# Side chains at the interface of an antibody Fv and a DUF982 protein

A leucine near the start of a helix lay where the heavy and light chains of the antibody met on their target, a DUF982 domain-containing protein from Mesorhizobium. On one side of it ran the target's N-terminal loop, and on the other stretched a helical surface of hydrophobic and charged residues.

Target sequence: MKGSRPVISLLDFDILSRALTSAIRESPESDSMVQARELVCLYTGKKSADQNLIAALLHASRAQLDVEASKTNRPARID

Starting Fv: VH: EVQLVQSGAEVKKPGESLKISCKGSGYTSKNYSIGWVRQMPGKGLEWMGIISIIISYPRYSPSFQGQVTISADKSITTAYLQWSSLKASDTAMYYCARSDTFEGGYAFHLWGQGTLVTVSS VL: DIVMTQTPLSSPVTLGQPASISCRSSQSLLNNDEYNELSWLQQRPGQPPRLLIYEASNRASGVPDRFSGSGAGTDFTLKISRVEAEDVGVYYCMQSLQYPLTFGGGTKVEIK

Predicted structure:
Amino acid sequence: MKGSRPVISLLDFDILSRALTSAIRESPESDSMVQARELVCLYTGKKSADQNLIAALLHASRAQLDVEASKTNRPARID
Amino acid sequence: EVQLVQSGAEVKKPGESLKISCKGSGYTSKNYSIGWVRQMPGKGLEWMGIISIIISYPRYSPSFQGQVTISADKSITTAYLQWSSLKASDTAMYYCARSDTFEGGYAFHLWGQGTLVTVSS
Amino acid sequence: DIVMTQTPLSSPVTLGQPASISCRSSQSLLNNDEYNELSWLQQRPGQPPRLLIYEASNRASGVPDRFSGSGAGTDFTLKISRVEAEDVGVYYCMQSLQYPLTFGGGTKVEIK
């Protein structure tokens, strides 16, 4: 039996992670965990968010921010 | 009935701006993405980009990054494709399509009727 | 970018005879869940594209069973077992594994 389908497609995950990166950039004083949770709740339409998805989004956003910082010498900010 | 309805055909001159629309109707969920596809006269399909309606965050093909703006208004379930300055080479048919995230990544199960954009110089 | 190569460019077919269209990708389209992120589209003359096949081999709703998709990894085939007049048009493969999404160049099916 094939493994179960992921909760979110890889393409939607890419969009969410880049939207999170943009939100972190625009509001660097905000808690990135809260920003990620809000995006997941918006995406799913639910009041609670899967913690594994939040963690995966934060990890992907950290990687994106690190790449940006290496090109622009700006420090990445993520909690 | 579920459908995507695009705005009507456009005849423009080079340098003019344009915003075309793709309105979804007949579905209860706003959790989907709208892709934009260009077809130049007599040519194949080219993916221009996509936007998640509910997140309102676009992703562009590198060939179209900086050339067009993709946006959405989730309150009326409408996606937009916009040029700030049209070129004659923008003459094409433009399709929107809905991406269903639950059926093998992005499989475009639903297509708009197309918007013909003619830019004469 | 994943390059999608379709052959043939044109496929003239006698009514009632089979047609076979090939699509090859520059890299594997198999995702982490072992699905092939490959779709087939049909565009009849003067019409928008229509989804025929998703995940390489699954027919979309309302698609006749004379259409079948097969293949995996980098090599995919669309078959029409008995071509009907309404099957005239251009067929495209499309990958949805990664951005940017990319199409094959198209195969024109026509009646000879």
């Amino acid at each position: 039996m094939k493994g179960s389908r992921p909760v979110i497609s890889l393409l939607d995950f890419d969009i969410l992670s880049r939207a999170l990166t943009s939100a972190i950039r625009e509001s660097p004083e905000s808690d990135s965990m809260v920003q990620a949770r809000e995006l997941v709740c918006l995406y799913t339409g639910k009041k609670s968010a899967d913690q594994n998805l939040i963690a995966a989004l934060l990890h992907a956003s950290r990687a994106q921010l690190d790449v940006e910082a290496s090109k622009t010498n700006r420090p990445a900010r993520i909690d | 009935e579920v459908q995507l309805v695009q705005s009507g055909a456009e005849v423009k001159k080079p340098g003019e701006s344009l915003k075309i629309s793709c309105k979804g109707s007949g579905y209860t969920s706003k959790n989907y993405s709208i892709g934009w596809v260009r077809q130049m006269p007599g040519k194949g399909l080219e993916w221009m980009g996509i936007i998640s309606i509910i997140i309102s965050y676009p992703r562009y093909s590198p060939s179209f990054q900086g050339q067009v703006t993709i946006s959405a208004d989730k309150s009326i379930t409408t996606a937009y494709l916009q040029w700030s300055s049209l070129k004659a080479s923008d003459t094409a048919m433009y399709y929107c399509a809905r991406s269903d995230t639950f059926e093998g990544g992005y499989a475009f199960h639903l297509w708009g009727q197309g918007t013909l954009v003619t830019v004469s110089s | 970018d994943i390059v999608m190569t379709q052959t043939p460019l044109s496929s003239p077919v006698t009514l009632g005879q089979p047609a076979s269209i090939s699509c090859r990708s520059s890299q594997s389209l198999l995702n982490n869940d072992e699905y092939n992120e490959l779709s087939w589209l049909q565009q009849r003359p003067g019409q928008p594209p229509r989804l025929l096949i998703y995940e390489a081999s699954n027919r979309a709703s309302g698609v006749p069973d004379r259409f079948s998709g097969s293949g995996a990894g980098t090599d995919f085939t669309l078959k029409i077992s008995r071509v009907e007049a309404e099957d005239v048009g251009v067929y495209y493969c499309m990958q949805s594994l990664q951005y940017p999404l990319t199409f094959g160049g198209g195969t024109k099916v026509e009646i000879k």

The prefixes H: and L: mark the binder's heavy and light chains, and target residues have no prefix. Numbering is sequential along each chain and follows no antibody scheme. All structures and outcomes came from computation, with interface scores standing in for experiments. Each variant was compared with its parent, the best design up to that point.

## H:I55Y

In CDR-H2, H:I55 rested against a hydrophobic patch formed by L16, L39, L42 and Y43. With tyrosine in its place, predicted affinity fell sharply. The variant could not be placed on the target with confidence, so its contacts were unknown. The long, rigid ring may have been a poor match for a space that suited a compact, branched side chain.

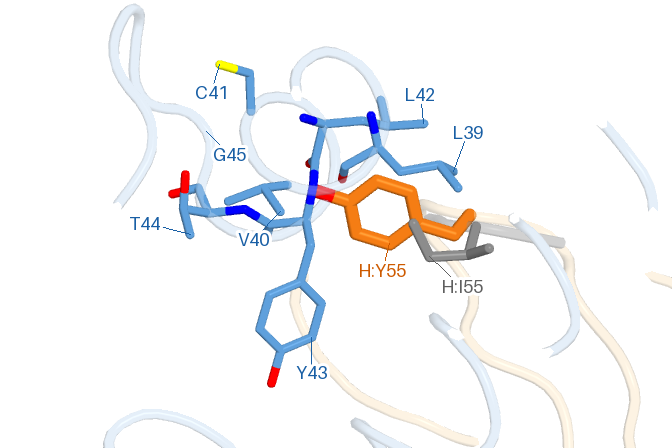
H:I55Y laid onto the parent's pose, with the old side chain gray, the new one orange, and target residues including L39, L42 and Y43 blue. Only one of the repeated predictions is pictured each time, with dashes for its possible hydrogen bonds; a bond that most other predictions lack is treated as absent in the text.

## L:Y99Q

The ring of L:Y99 in CDR-L3 lay against L11, D14 and I15. The glutamine variant was inferior by the score. No reliable model of the complex emerged, which left the cause open.

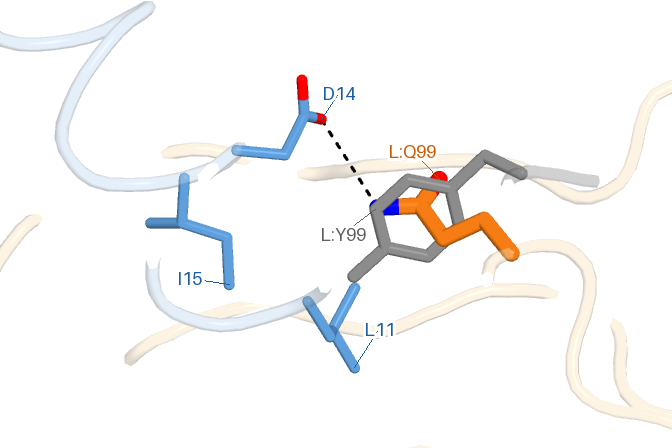
L:Y99Q with target residues L11, D14 and I15.

## H:Y106S

H:Y106 in CDR-H3 touched L11 and D12 and made a hydrogen bond to D12. Shortening it to serine left predicted affinity about the same, and the starting design remained the parent. Serine only grazed L11, so the tyrosine's contacts were apparently worth less than they looked.

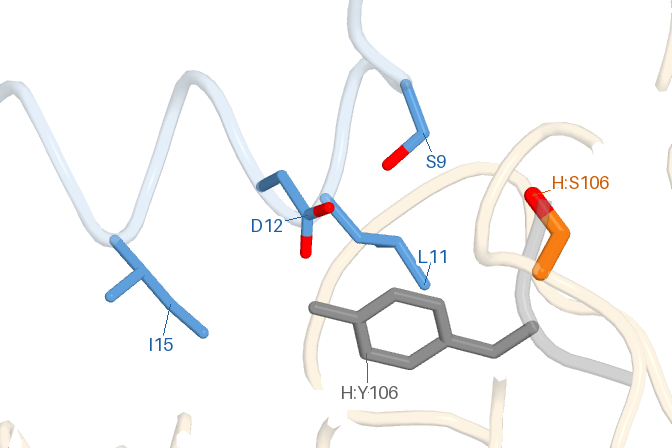
H:Y106S beside S9, L11, D12 and I15.

## H:S99M

H:S99, also in CDR-H3, had no consistent contact with the target. Predicted affinity rose when it became methionine, and this variant became the parent.

The longer side chain reached L11. Elsewhere, H:Y106 gained contact with R5 and L:D33 with V7, while H:T101 lost D12. Methionine is flexible and nonpolar, and it probably helped by covering leucine surface that serine could not reach.

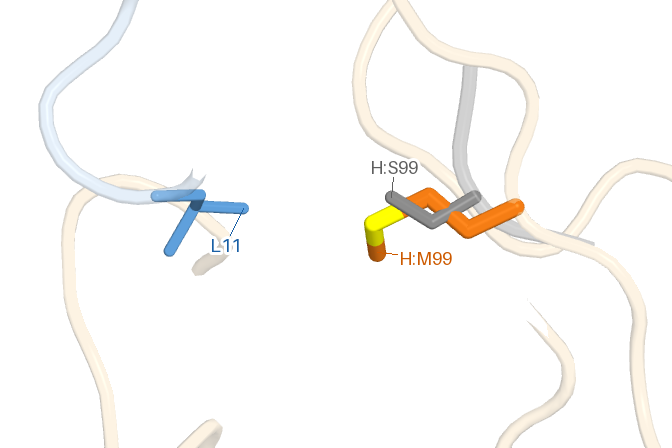
H:S99M next to the target's L11.

## H:S33L

In CDR-H1, H:S33 made no lasting contact with the target. The leucine variant was superior by the score and was carried forward, giving a parent with both H:S99M and H:S33L.

Leucine settled against I15 and Y43. H:S52 also came to touch Y43, although H:N31 lost its hydrogen bond to that residue's backbone. The added hydrophobic packing likely outweighed the lost bond.

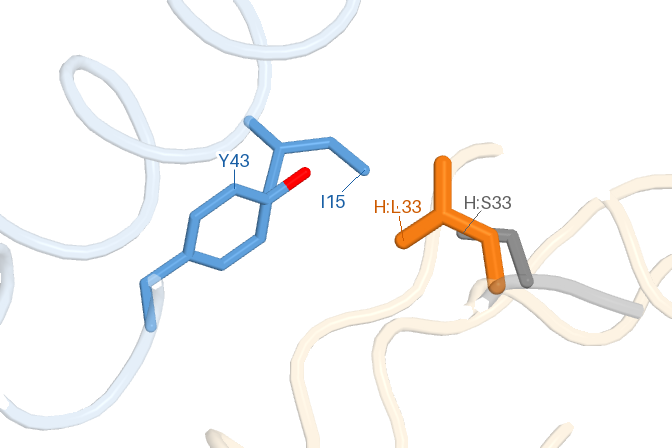
H:S33L with I15 and Y43 of the target.

## H:I55P

In this parent, H:I55 contacted L39, L42 and Y43. Proline at the position was far inferior by the score. It retained L39 and Y43 but lost L42, and H:Y57 came away from I15. Proline is nonpolar, but its short ring restricts the backbone, so it may have both covered the patch less well and altered the loop.

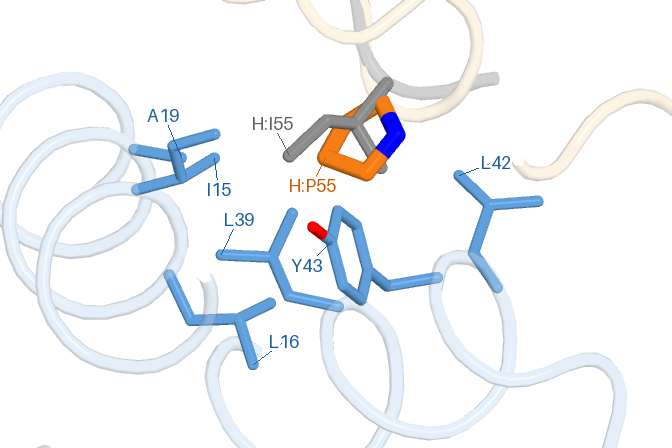
H:I55P among target residues including I15, L39, L42 and Y43.

## L:L101W

L:L101 in CDR-L3 sat against L11. Enlarging it to tryptophan brought a large fall in predicted affinity. The modelled binding arrangement was too uncertain to interpret, but a plausible explanation was that the indole could not fit where both chains already closed around L11.

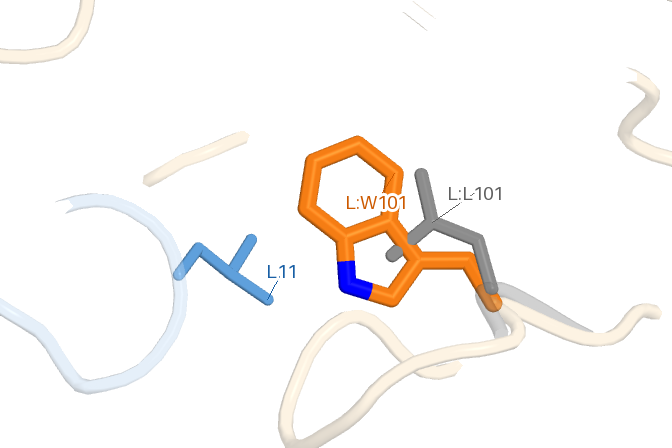
L:L101W superimposed on the parent's pose, beside L11.

## H:R59K

H:R59 in CDR-H2 formed a salt bridge with D14 and touched I15 and the similarly charged R18. With lysine, predicted affinity fell.

The salt bridge survived and the close approach of like charges disappeared, but packing was now confined to D14. Arginine's broad guanidinium group seemed to offer a reach or geometry that charge alone did not replace.

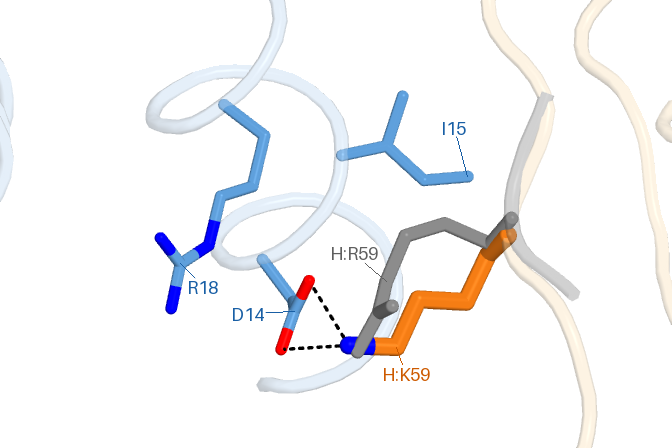
H:R59K with D14, I15 and R18.

## L:Y99K

L:Y99, still lying against L11, D14 and I15, was changed to lysine. The variant was level with the parent by the score and was not retained.

Lysine merely brushed D14, while H:Y57 lost I15, and H:Y106 and L:L101 lost L11. The contacts did not explain why this cost so little. A positive charge near D14 might have supplied compensation that neutral glutamine could not, though the two mutations had different parents.

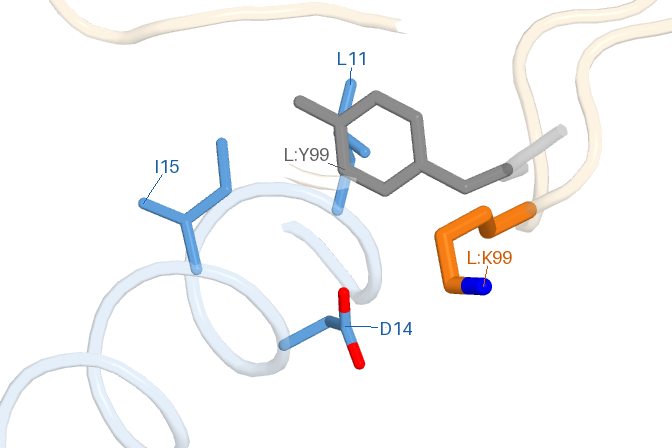
L:Y99K beside L11, D14 and I15.

## H:Y106S with H:S33L and H:S99M present

Here H:Y106 touched S9, L11 and D12 and still hydrogen-bonded to D12. Serine again made no appreciable difference to predicted affinity, and the parent kept its tyrosine.

Only faint contact with S9 and L11 remained, but H:T101 now packed against D12 and hydrogen-bonded to it, perhaps standing in for the tyrosine. H:N31 also gained Y43, whereas H:L33 and H:S52 lost it and H:R59 lost I15.

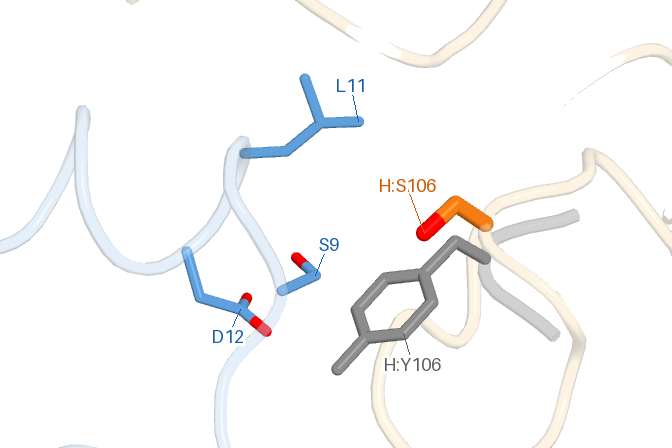
H:Y106S with S9, L11 and D12.

## H:I55T

Threonine replaced H:I55, which had lain against L39, L42 and Y43. Predicted affinity fell steeply. The new residue reached only L39, and contact was also lost between H:S52 and Y43 and between H:R59 and I15.

Threonine is branched like isoleucine but smaller and polar. Together with tyrosine and proline, it suggested that this patch required both nonpolar character and a particular size and shape.

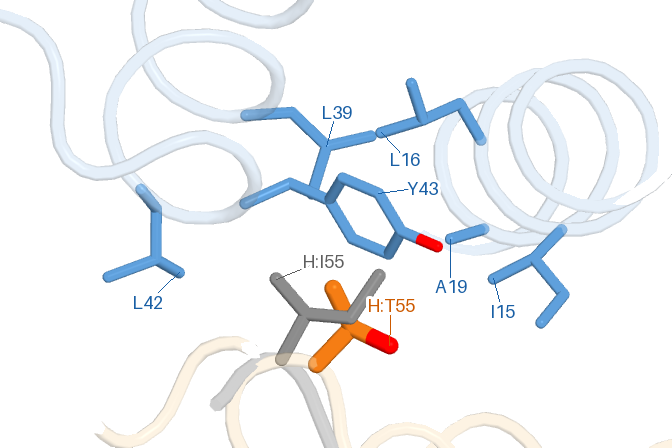
H:I55T with nearby target residues including L39, L42 and Y43.

## H:F102W

H:F102 in CDR-H3 touched I8 in the target's N-terminal loop. Tryptophan was neither superior nor inferior by the score, and the parent stood.

The new residue lay against V7 and made a hydrogen bond to K2 through its backbone. L:E55 gained a salt bridge with K2, and H:R59 lost I15. Polar contacts near a chain end may have added little because such segments tend to be mobile and well solvated.

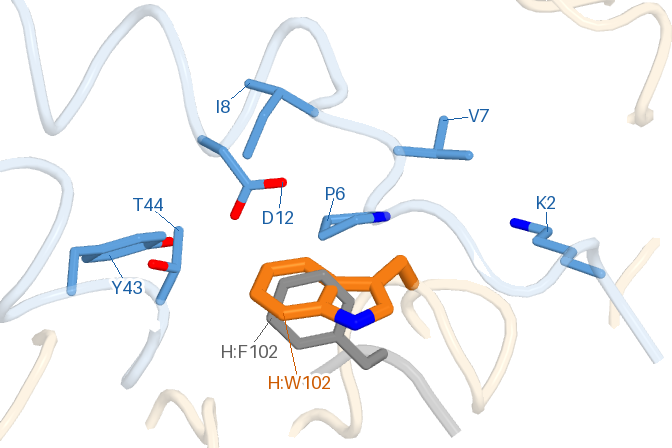
H:F102W with target residues including K2, V7 and I8.

## L:D33E

In CDR-L1, L:D33 made only glancing contact with K2. Predicted affinity held steady with glutamate, which was not carried forward. The longer acid found no consistent partner, although L:Y35 gained a hydrogen bond to the backbone of S4. Neither acid appeared to contribute much here.

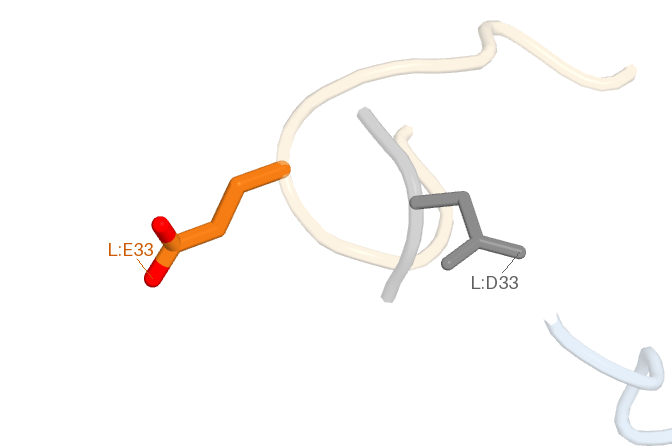
L:D33E with the parent laid onto the variant's pose and no target residue near enough to be drawn.

## L:N31F

L:N31, in the same CDR, lacked any stable contact with the target. Phenylalanine proved superior by the score and joined H:S33L and H:S99M in the parent.

Its ring lay along V7, I8, S9 and L10, where the target's loop entered the helix. L:N32 gained contact with V7 and L:L97 with L10, while H:R59 lost I15. The gain probably came from covering this largely hydrophobic stretch with a broad nonpolar face.

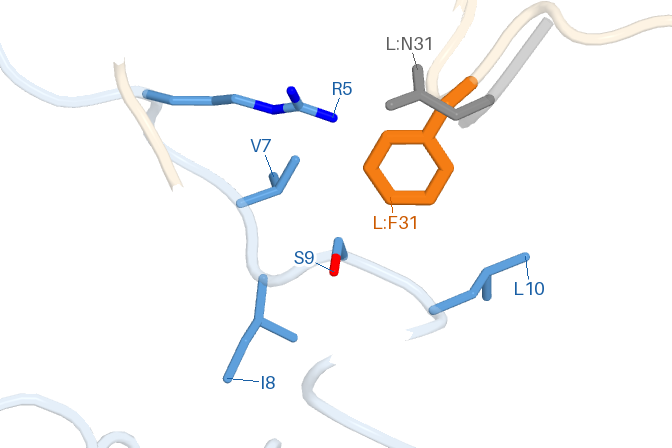
L:N31F alongside R5, V7, I8, S9 and L10.

## H:S52Y

The small H:S52 in CDR-H2 sat against Y43. Mutation to tyrosine gave a variant that was greatly inferior by the score.

The tyrosine nevertheless touched D12, I15 and Y43 and hydrogen-bonded to D12 and to the backbone of L11 and D12. H:F102 also reached Y43. However, H:L33 lost I15 and H:I55 lost Y43, suggesting that the ring made its contacts at the expense of more valuable packing.

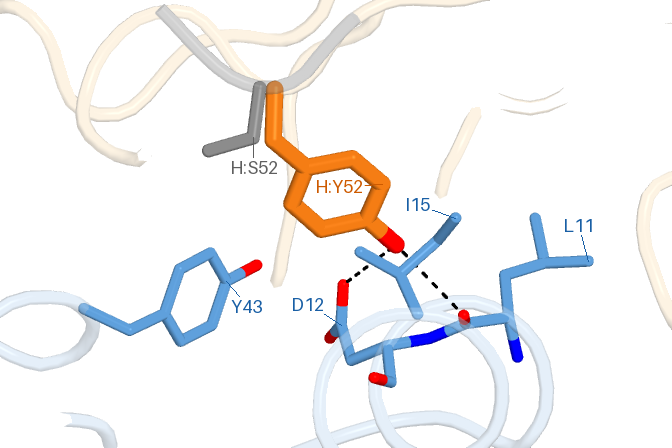
H:S52Y with L11, D12, I15 and Y43.

## L:N32F

L:N32 in CDR-L1 touched V7. Changing it to phenylalanine scarcely moved predicted affinity, so asparagine stayed. The ring likewise touched only V7, and presumably found little additional surface to bury.

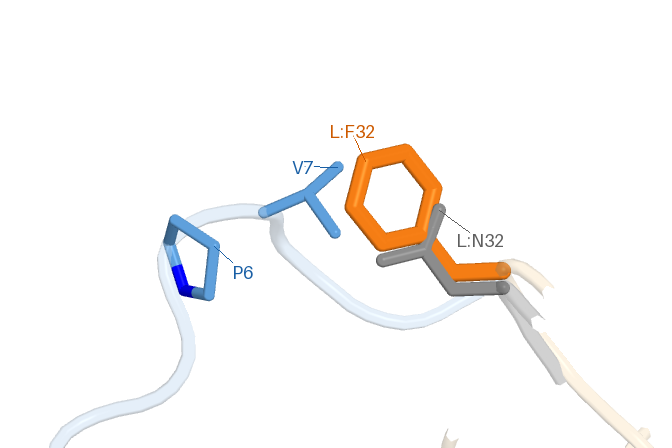
L:N32F beside P6 and V7.

## L:E37N

L:E37 in CDR-L1 formed a salt bridge with R5. By the score, the asparagine variant was comparable to the parent, and it was not adopted. A hydrogen bond to R5 replaced the salt bridge, and L:N32 lost V7. The neutral partner may have sufficed because L:E55 still paired with the charge of R5.

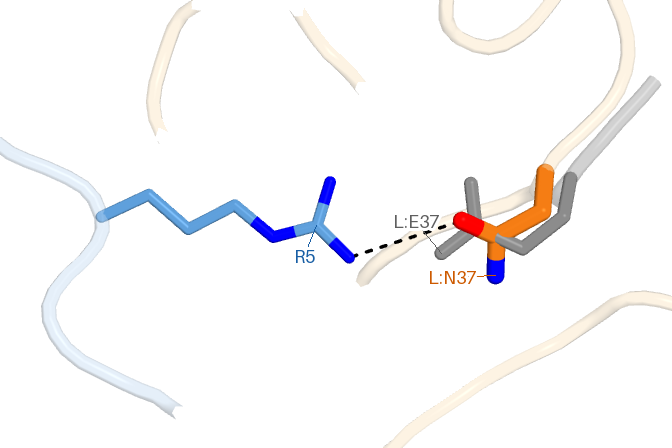
L:E37N next to the target's R5.

## H:E103H

H:E103 in CDR-H3 lay against G3 and S4 and hydrogen-bonded to S4. Histidine left predicted affinity essentially unchanged, and the parent was kept.

It touched S4 without the hydrogen bond, and L:N32 lost V7. New hydrogen bonds, between the backbones of H:F102 and R5 and from H:Y106 to the backbone of S9, may have balanced these losses.

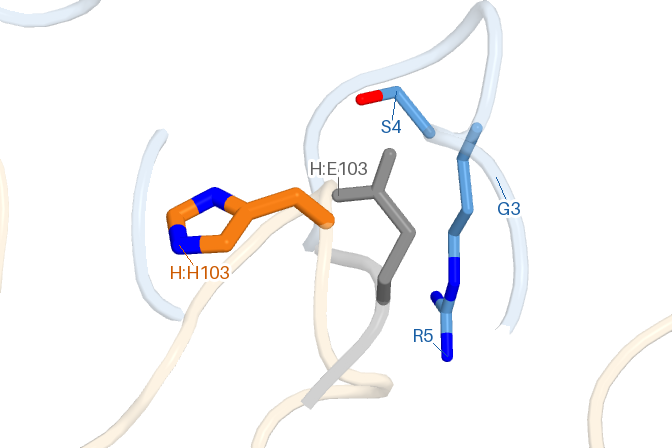
H:E103H with G3, S4 and R5.

## The final design and what the target asked of it

The best design overall combined H:S33L, H:S99M and L:N31F, and its predicted affinity was far above that of the start.

Final Fv: VH: EVQLVQSGAEVKKPGESLKISCKGSGYTSKNYLIGWVRQMPGKGLEWMGIISIIISYPRYSPSFQGQVTISADKSITTAYLQWSSLKASDTAMYYCARMDTFEGGYAFHLWGQGTLVTVSS VL: DIVMTQTPLSSPVTLGQPASISCRSSQSLLFNDEYNELSWLQQRPGQPPRLLIYEASNRASGVPDRFSGSGAGTDFTLKISRVEAEDVGVYYCMQSLQYPLTFGGGTKVEIK

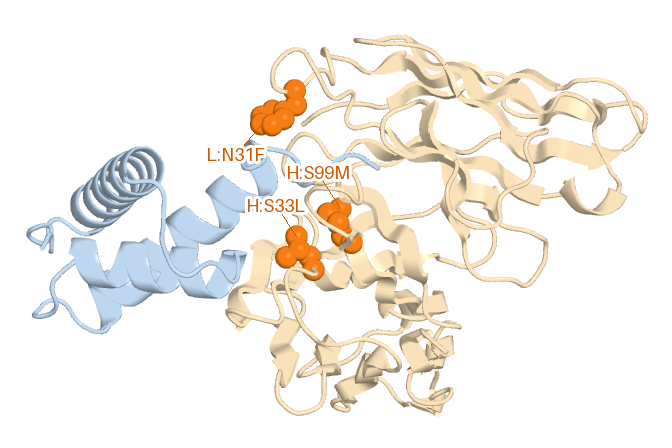
The whole final complex, with the target pale blue, the binder pale orange, and the side chains introduced by H:S33L, H:S99M and L:N31F as orange spheres.

The predictions favored well-fitted nonpolar side chains over the target's hydrophobic surfaces: H:M99 on L11, H:L33 on I15 and Y43, and H:I55 on L39, L42 and Y43. They also favored the aromatic L:F31 along the stretch from V7 to L10. Opposite D14, H:R59 was preferred to lysine, while L:Y99 could give way to lysine but lost ground as glutamine.

The mutations tried at H:F102, H:E103, L:N32, L:D33 and L:E37, around the N-terminal loop, made little difference, as did removing the ring of H:Y106. The changes to avoid, according to the predictions, were bulky aromatics at H:S52, H:I55 and L:L101, and proline or a small polar residue at H:I55. Added bulk was favored where it reached uncovered hydrophobic surface and left the neighboring hydrophobic packing largely intact.